Biochemist: The target is a VWFA domain-containing protein, with this sequence: MTDPQLSLVAALLDRSGSMQSIADDTRGGFDAFITTERAAEGTTVVTLAQFDDRYELVYSDRPIETVPPLALEPRGMTALYDAVGRFVTEVGAGLAALPEESRPGSVTVVVMTDGHENSSREWTIEAVRALIGRQESEYSWDFVFLGANMDAVEVGAGLGFAPEKSMTYEATAGGVSAAFSSMAGYQERKRTSRSEGRPVTAEGFTSDERRRSSGR

The starting minibinder is: MPEEYFVNIPELYLELMGKSPLVLALFRKLHSFQDTVRYYWDELTEEERKEASRIIKRFERFIKRLARKE

This is the structural model for those sequences.
Amino acid sequence: MTDPQLSLVAALLDRSGSMQSIADDTRGGFDAFITTERAAEGTTVVTLAQFDDRYELVYSDRPIETVPPLALEPRGMTALYDAVGRFVTEVGAGLAALPEESRPGSVTVVVMTDGHENSSREWTIEAVRALIGRQESEYSWDFVFLGANMDAVEVGAGLGFAPEKSMTYEATAGGVSAAFSSMAGYQERKRTSRSEGRPVTAEGFTSDERRRSSGR
Amino acid sequence: MPEEYFVNIPELYLELMGKSPLVLALFRKLHSFQDTVRYYWDELTEEERKEASRIIKRFERFIKRLARKE
């Protein structure tokens, strides 16, 4: 039995060159999200990775109380499929190293990108979709996709993300802020459902959250 | 980048999912080693590339043998 009081938030953030215009907003939004999650009941650990045409694991299983302000310096191309594949396998392998009772009762993987896939070399979209499907069906991981300048529902579906857990955000200060606020709301609803013994699954992002993040 | 020198990482991981912590830890080391070779590819001679490839593929075989015991 996993630890119902322990949550893992695993965030994979795009830092490709196109992120330059919203880099400050992304840093601020992420930091506000962490502040909100830090105040939540229970114990949270955070794993952060960033990607462009390369992949960097920034920290792993870090107590949320010690998570520093986000450092993110945009550059490079967008190897989305490789980044997702590597992130999910690295997180999975790390959790497998723990006794089951020490593993988080909740694993949420958030992927945030504003770019089109253009430089992956190891992972195909089909392989990513298969991986995500296995992690959801066998281990009940929760996958959330936040996409700027794209139809995130359509793009997320191709990668294996559920439509209700995929959301488009506008690449502006307001859109980015709304995306991170929506992610915090999503997490709070999930915590409430788990504390009442219900599965998190069917609620996803709300209509209001989608409207605020998409730059209406 | 000549993919014949490397192992298929997605295929390998999907085969190894659910195996022991040892098997998964070794997979992570193999992946990291392969990434390093790929990153510095242009700095290697052809003989060094061939040797790196032999090491990578031998490591994959070892991991698969351990996984089959489980």

Structural biologist: All the structures and binding effects here are computed, not measured, and may be mistaken.

Biochemist: Which way does affinity move with p.Pro10Lys + p.Arg38Ala in the binder?

Structural biologist: Sharply downward, in the prediction. In the starting design, our reference, binder Pro10 rests against target Glu122 and Trp123, and binder Arg38 forms a salt bridge with Glu122. The mutant cannot be placed reliably on the target. Disturbing two contacts with one loop may be the cause, but I can't apportion the blame.

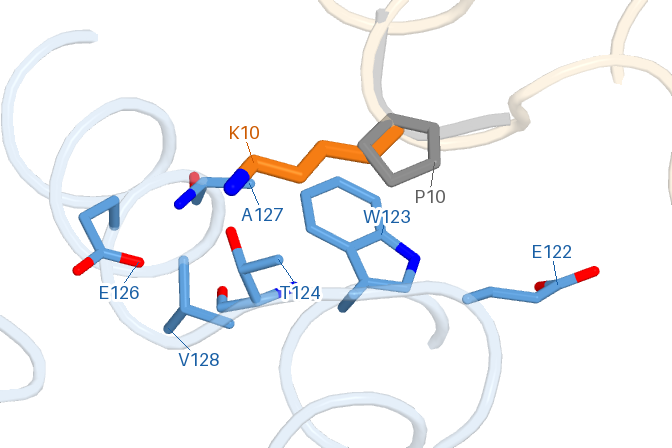
The p.Pro10Lys mutation overlaid on the reference pose, with the old side chain gray, the new one orange, and target residues including Glu122, Trp123 and Ala127 blue. Each close-up shows one of several predicted models, with close polar atoms joined by dashes; the description keeps to bonds found in a majority of the models.

Biochemist: Should I expect p.Arg28Met to leave binding intact, or change it?

Structural biologist: Expect a large change for the better; this becomes the reference. Arg28, in the binder's second helix, pairs with target Glu90 and touches Ala93. Methionine gives up the salt bridge but lies against target Thr89, Glu90 and Ala93, while binder Phe27 also reaches Thr89. This helical surface seems to reward nonpolar packing more than an ion pair.

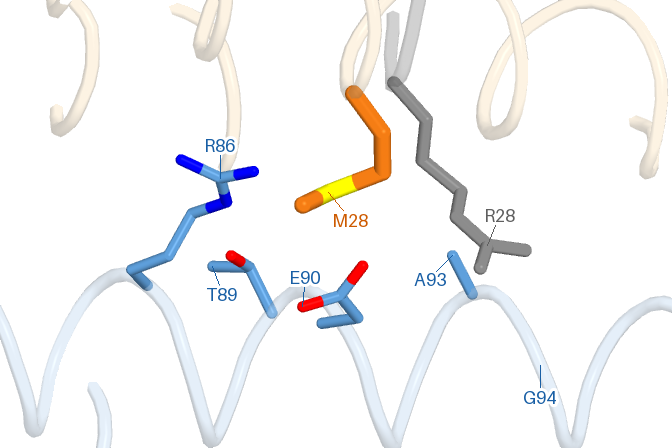
The p.Arg28Met mutation beside target Arg86, Thr89, Glu90 and Ala93.

Biochemist: True or false: with p.Tyr39Arg, the binder no longer binds as well as the reference.

Structural biologist: False; it is predicted to bind better, and becomes the reference. Binder Tyr39 hydrogen-bonds to target Asp53 and leans on Arg54. Arginine keeps only the Arg54 contact, bringing like charges together, which hardly explains a gain. The benefit may be indirect: binder Leu14, Met17 and Ser32 gain contacts with target Arg134, Tyr139 and Arg86, respectively.

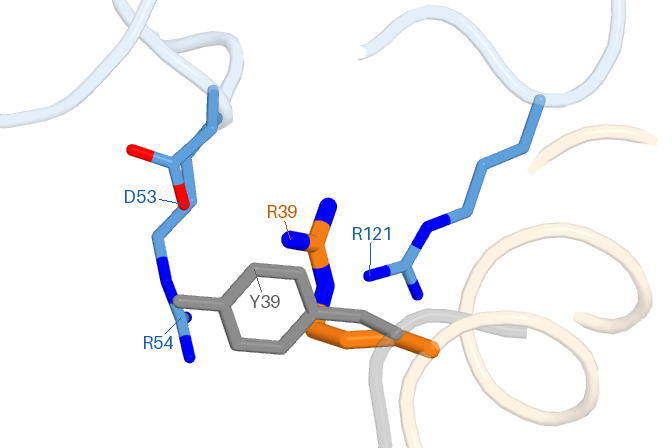
The p.Tyr39Arg mutation with target Asp53, Arg54 and Arg121.

Biochemist: Claim: the p.Leu14Gly mutant is a better binder than the reference. Agree or disagree?

Structural biologist: Disagree; its modelled binding is far worse. Leu14, in the binder's first helix, nestles against target Leu131 and Arg134, whereas glycine only grazes Arg134. Removing the side chain probably costs hydrophobic packing, and glycine may also loosen the helix.

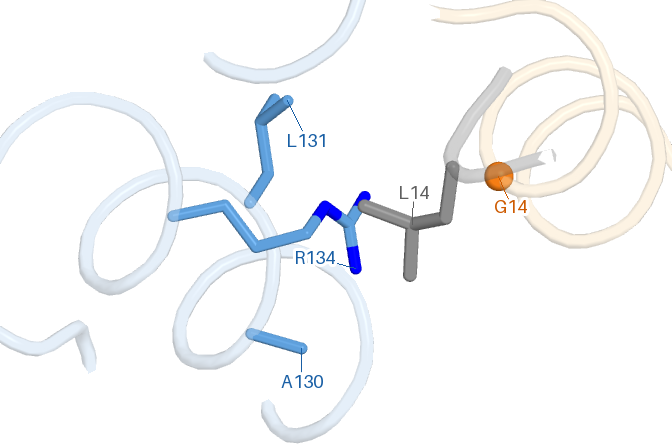
The p.Leu14Gly mutation with target Ala130, Leu131 and Arg134.

Biochemist: In what direction, if any, would p.Met17Ile + p.Leu24Tyr move binding?

Structural biologist: Steeply downward, by prediction. Met17, in a binder loop, lies against target Arg134 and Tyr139, and binder Leu24 meets target Ala93. No dependable bound arrangement emerges for the mutant. Branched isoleucine may lack methionine's reach, or tyrosine may be too bulky opposite Ala93; the pair doesn't distinguish these possibilities.

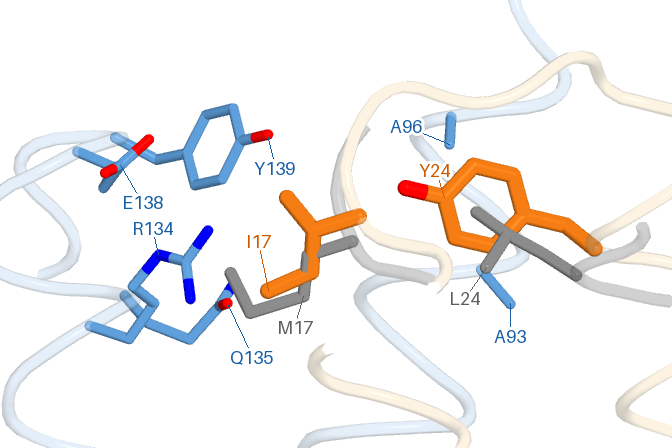
The p.Met17Ile + p.Leu24Tyr mutations with target Ala93, Ala96, Arg134 and Tyr139.

Biochemist: Would p.Asp35Tyr help or hurt the interaction?

Structural biologist: Neither, really, as computed, so the reference stands. Binder Asp35 forms a salt bridge with target Arg86 but sits near the similarly charged Glu122. Tyrosine instead hydrogen-bonds to target Asp82 and touches both it and Glu122. The gains and losses plausibly cancel.

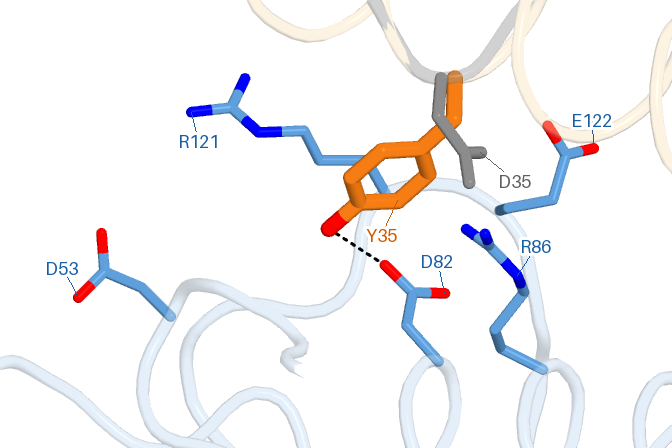
The p.Asp35Tyr mutation among target Asp82, Arg86 and Glu122.

Biochemist: Which way does affinity go with p.Arg38Gly + p.Arg39Gln?

Structural biologist: Predicted affinity falls a long way. Binder Arg38 holds a target loop through a salt bridge to Glu122 and hydrogen bonds with Arg121; glycine scarcely reaches Arg121. Binder Gln39 still touches target Arg54. That makes the loss of Arg38 my main suspect, though neither mutation is tested alone.

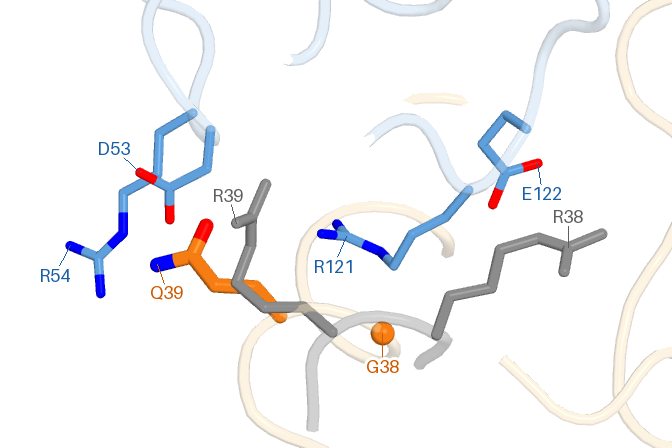
The p.Arg38Gly + p.Arg39Gln mutations with target Asp53, Arg54, Arg121 and Glu122.

Biochemist: Should I expect p.Ser32Asp to change binding, or leave it intact?

Structural biologist: Expect it to stay about the same, so the reference keeps serine. Binder Ser32 hydrogen-bonds to target Arg86, and aspartate turns that into a salt bridge. The added attraction may be offset by the cost of stripping water from a charged group.

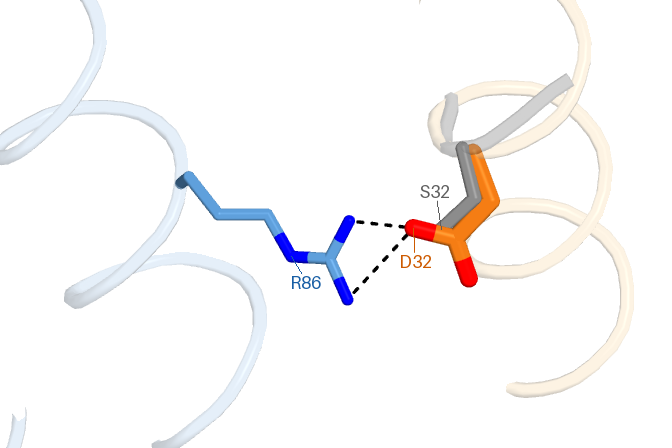
The p.Ser32Asp mutation beside target Arg86.

Biochemist: True or false: p.Phe27Tyr + p.Arg39Tyr binds less well than the reference.

Structural biologist: True, far less well in the prediction. Binder Phe27 rests on target Thr89, and tyrosine all but loses that contact, perhaps because its hydroxyl is awkward to accommodate. The restored binder Tyr39 still touches target Arg54, but it undoes an earlier gain, so both mutations could contribute.

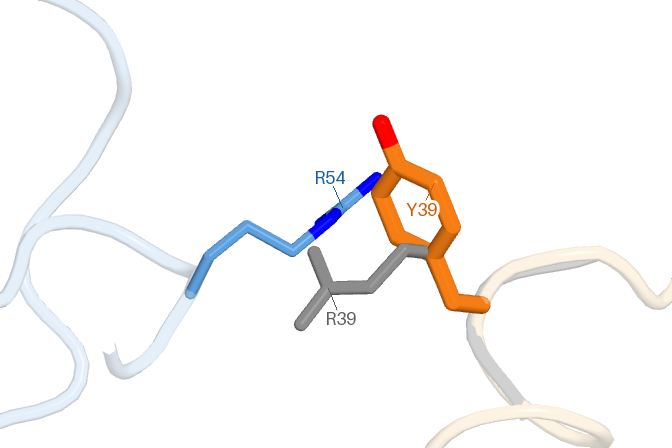
The p.Arg39Tyr mutation beside target Arg54, with the reference binder overlaid on the mutant's pose.

Biochemist: Claim: p.Gln34Asn + p.Arg39Glu improves on the reference. Agree or disagree?

Structural biologist: Disagree; it is predicted to bind worse. Binder Asn34 keeps glutamine's hydrogen bond to target Glu122, and binder Glu39 replaces repulsion with a salt bridge to target Arg54, so the local contacts don't explain the decline. Losses elsewhere may matter, including binder Arg38's hydrogen bond to the backbone of target Arg121.

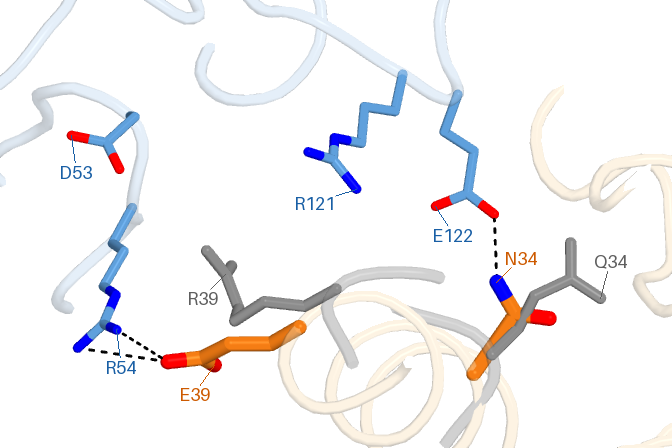
The p.Gln34Asn + p.Arg39Glu mutations with target Asp53, Arg54, Arg121 and Glu122.

Biochemist: In what direction, if any, would p.Phe59Leu move binding?

Structural biologist: Modelled binding stays about where it is, and the reference is unchanged. Position 59 is in the binder's third helix, where neither residue makes lasting contact with the target. One hydrophobic side chain apparently stands in for the other.

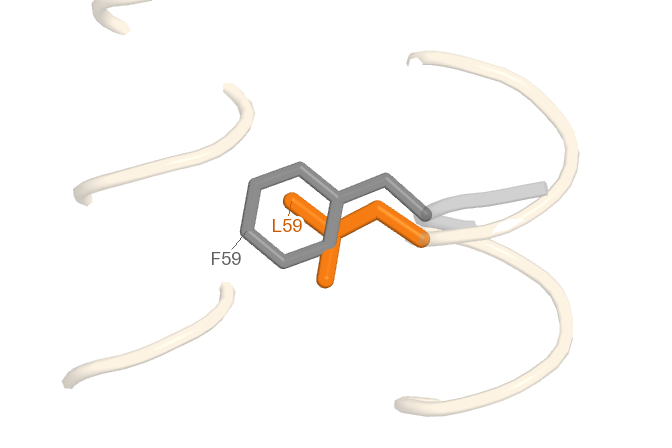
The p.Phe59Leu mutation, with no target residue near enough to draw.

Biochemist: Would p.Gln34Thr help or hurt?

Structural biologist: Hurt, and badly, according to the prediction. Binder Gln34 hydrogen-bonds to target Glu122, which threonine only brushes, and binder Leu24 loses contact with target Ala93. Threonine is probably too short to keep the hydrogen bond, and its branching near the backbone is less suited to a helix.

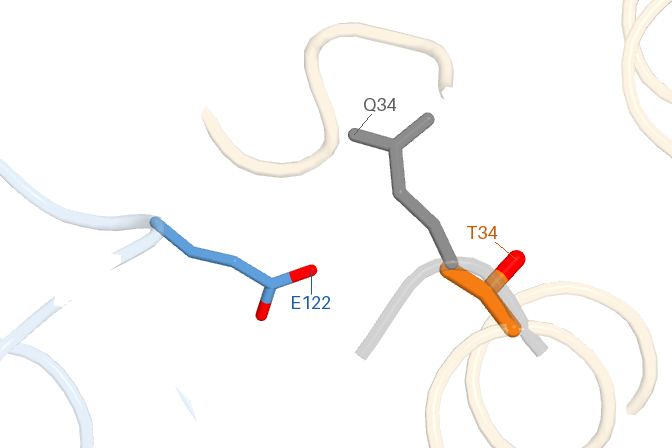
The p.Gln34Thr mutation beside target Glu122.

Biochemist: Which direction does affinity move with p.Leu14Met + p.His31Tyr?

Structural biologist: Upward, as computed, making this the reference. Binder Met14 keeps leucine's contacts with target Leu131 and Arg134, adding Ala130 and a backbone hydrogen bond to Arg134. Binder Tyr31, like histidine, lies against target Arg86 and hydrogen-bonds to Trp123. Fuller packing may outweigh losses such as binder Asp35's salt bridge to Arg86, but neither mutation can take the credit alone.

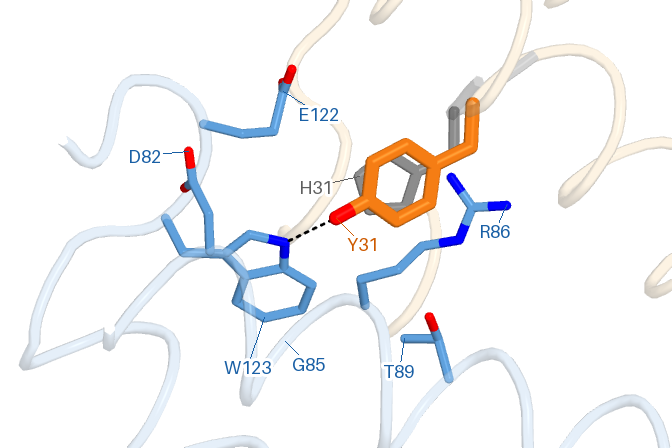
The p.His31Tyr mutation among target Asp82, Arg86, Thr89, Glu122 and Trp123.

Biochemist: Should I expect p.Arg39Tyr + p.Ile56Met to leave binding intact, or change it?

Structural biologist: Leave it about intact, the prediction says, and neither is carried forward. Binder Tyr39 replaces the repulsion from target Arg54 with packing, while binder position 56 has no persistent target contact before or after. Arginine's earlier advantage may depend on its surroundings, unless Met56 compensates for its loss.

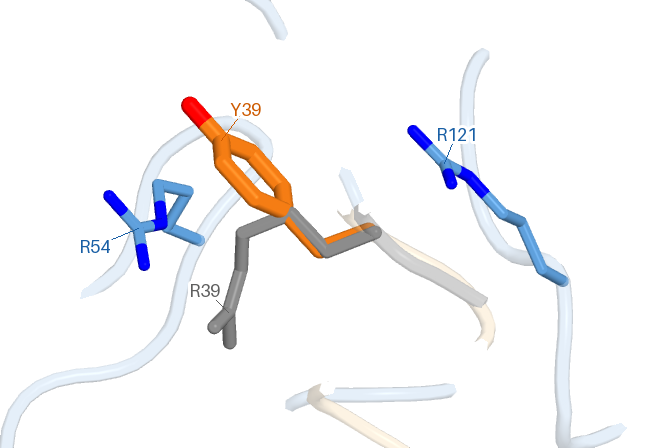
The p.Arg39Tyr mutation with target Arg54 and Arg121.

Biochemist: True or false: with p.Met1Ile + p.Gln34Phe, binding falls short of the reference.

Structural biologist: True, predicted binding is weaker. Binder Met1 touches target Arg121, a contact isoleucine doesn't maintain. Binder Phe34 lies against target Glu122, but its ring cannot supply glutamine's hydrogen bond. That fits a preference for a donor here, although the terminal mutation may contribute.

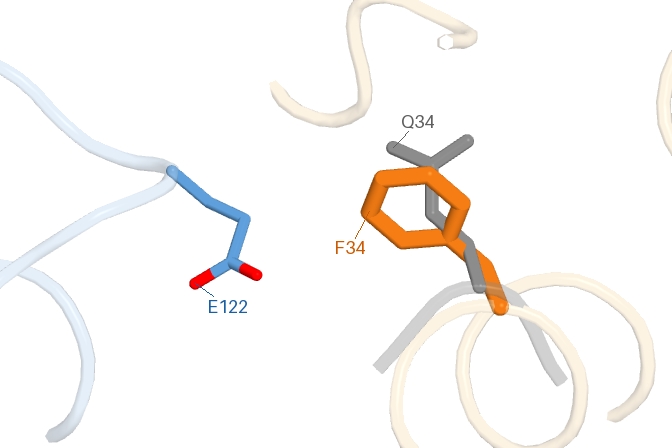
The p.Gln34Phe mutation beside target Glu122.

Biochemist: Claim: p.Glu3Lys + p.Ile9Tyr makes a better binder than the reference. Agree or disagree?

Structural biologist: Disagree; it is computed to bind much worse. Binder Glu3 only skims target Arg121, and lysine finds no stable partner. Binder Tyr9 touches target Glu122 as isoleucine does, while binder Ser32 loses its hydrogen bond to target Arg86. Charge reversal near Arg121 or the bulkier ring might be responsible, but the contacts don't account for so large a drop.

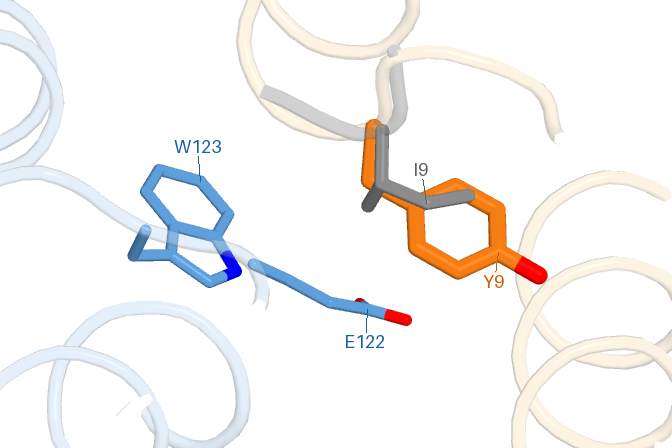
The p.Ile9Tyr mutation with target Glu122 and Trp123.

Biochemist: Which design comes out best overall?

Structural biologist: The one carrying p.Leu14Met + p.Arg28Met + p.His31Tyr + p.Tyr39Arg. It is predicted to bind far better than the start, with a confidently modelled interface. Its sequence is: MPEEYFVNIPELYMELMGKSPLVLALFMKLYSFQDTVRRYWDELTEEERKEASRIIKRFERFIKRLARKE

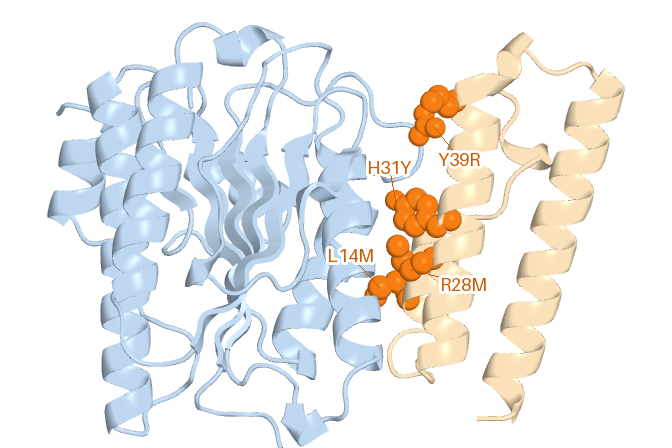
The whole final complex, with the target pale blue, the binder pale orange, and side chains that differ from the start as orange spheres.

Biochemist: So what does this target want from a binder?

Structural biologist: The predictions favor nonpolar packing against its helices. The clearest case is binder Met28, lying across target Thr89, Glu90 and Ala93. Binder position 14 needs a substantial hydrophobic side chain, leucine or methionine, against target Leu131 and Arg134, with binder Tyr13, Met17, Pro21 and Leu24 extending the packed surface.

At the target's loop from Arg121 to Trp123, they favor polar groups with enough reach: a hydrogen-bond donor like binder Gln34 and probably a positive charge like Arg38 for target Glu122, and a hydrogen-bonding ring like binder Tyr31 for target Trp123. Binder Ile9 and Pro10 pack alongside. Positions 32, 35 and 59 tolerate the substitutions tried, and arginine at 39 helps in at least one setting, for unclear reasons.

They argue against glycine at binder position 14, threonine at 34 and, less certainly, removing Arg38 or putting tyrosine at 9, 24 or 27. Nor do they reward a salt bridge for its own sake: neither mutant that adds one through a new acidic residue improves predicted binding, while trading one for packing at position 28 improves it greatly.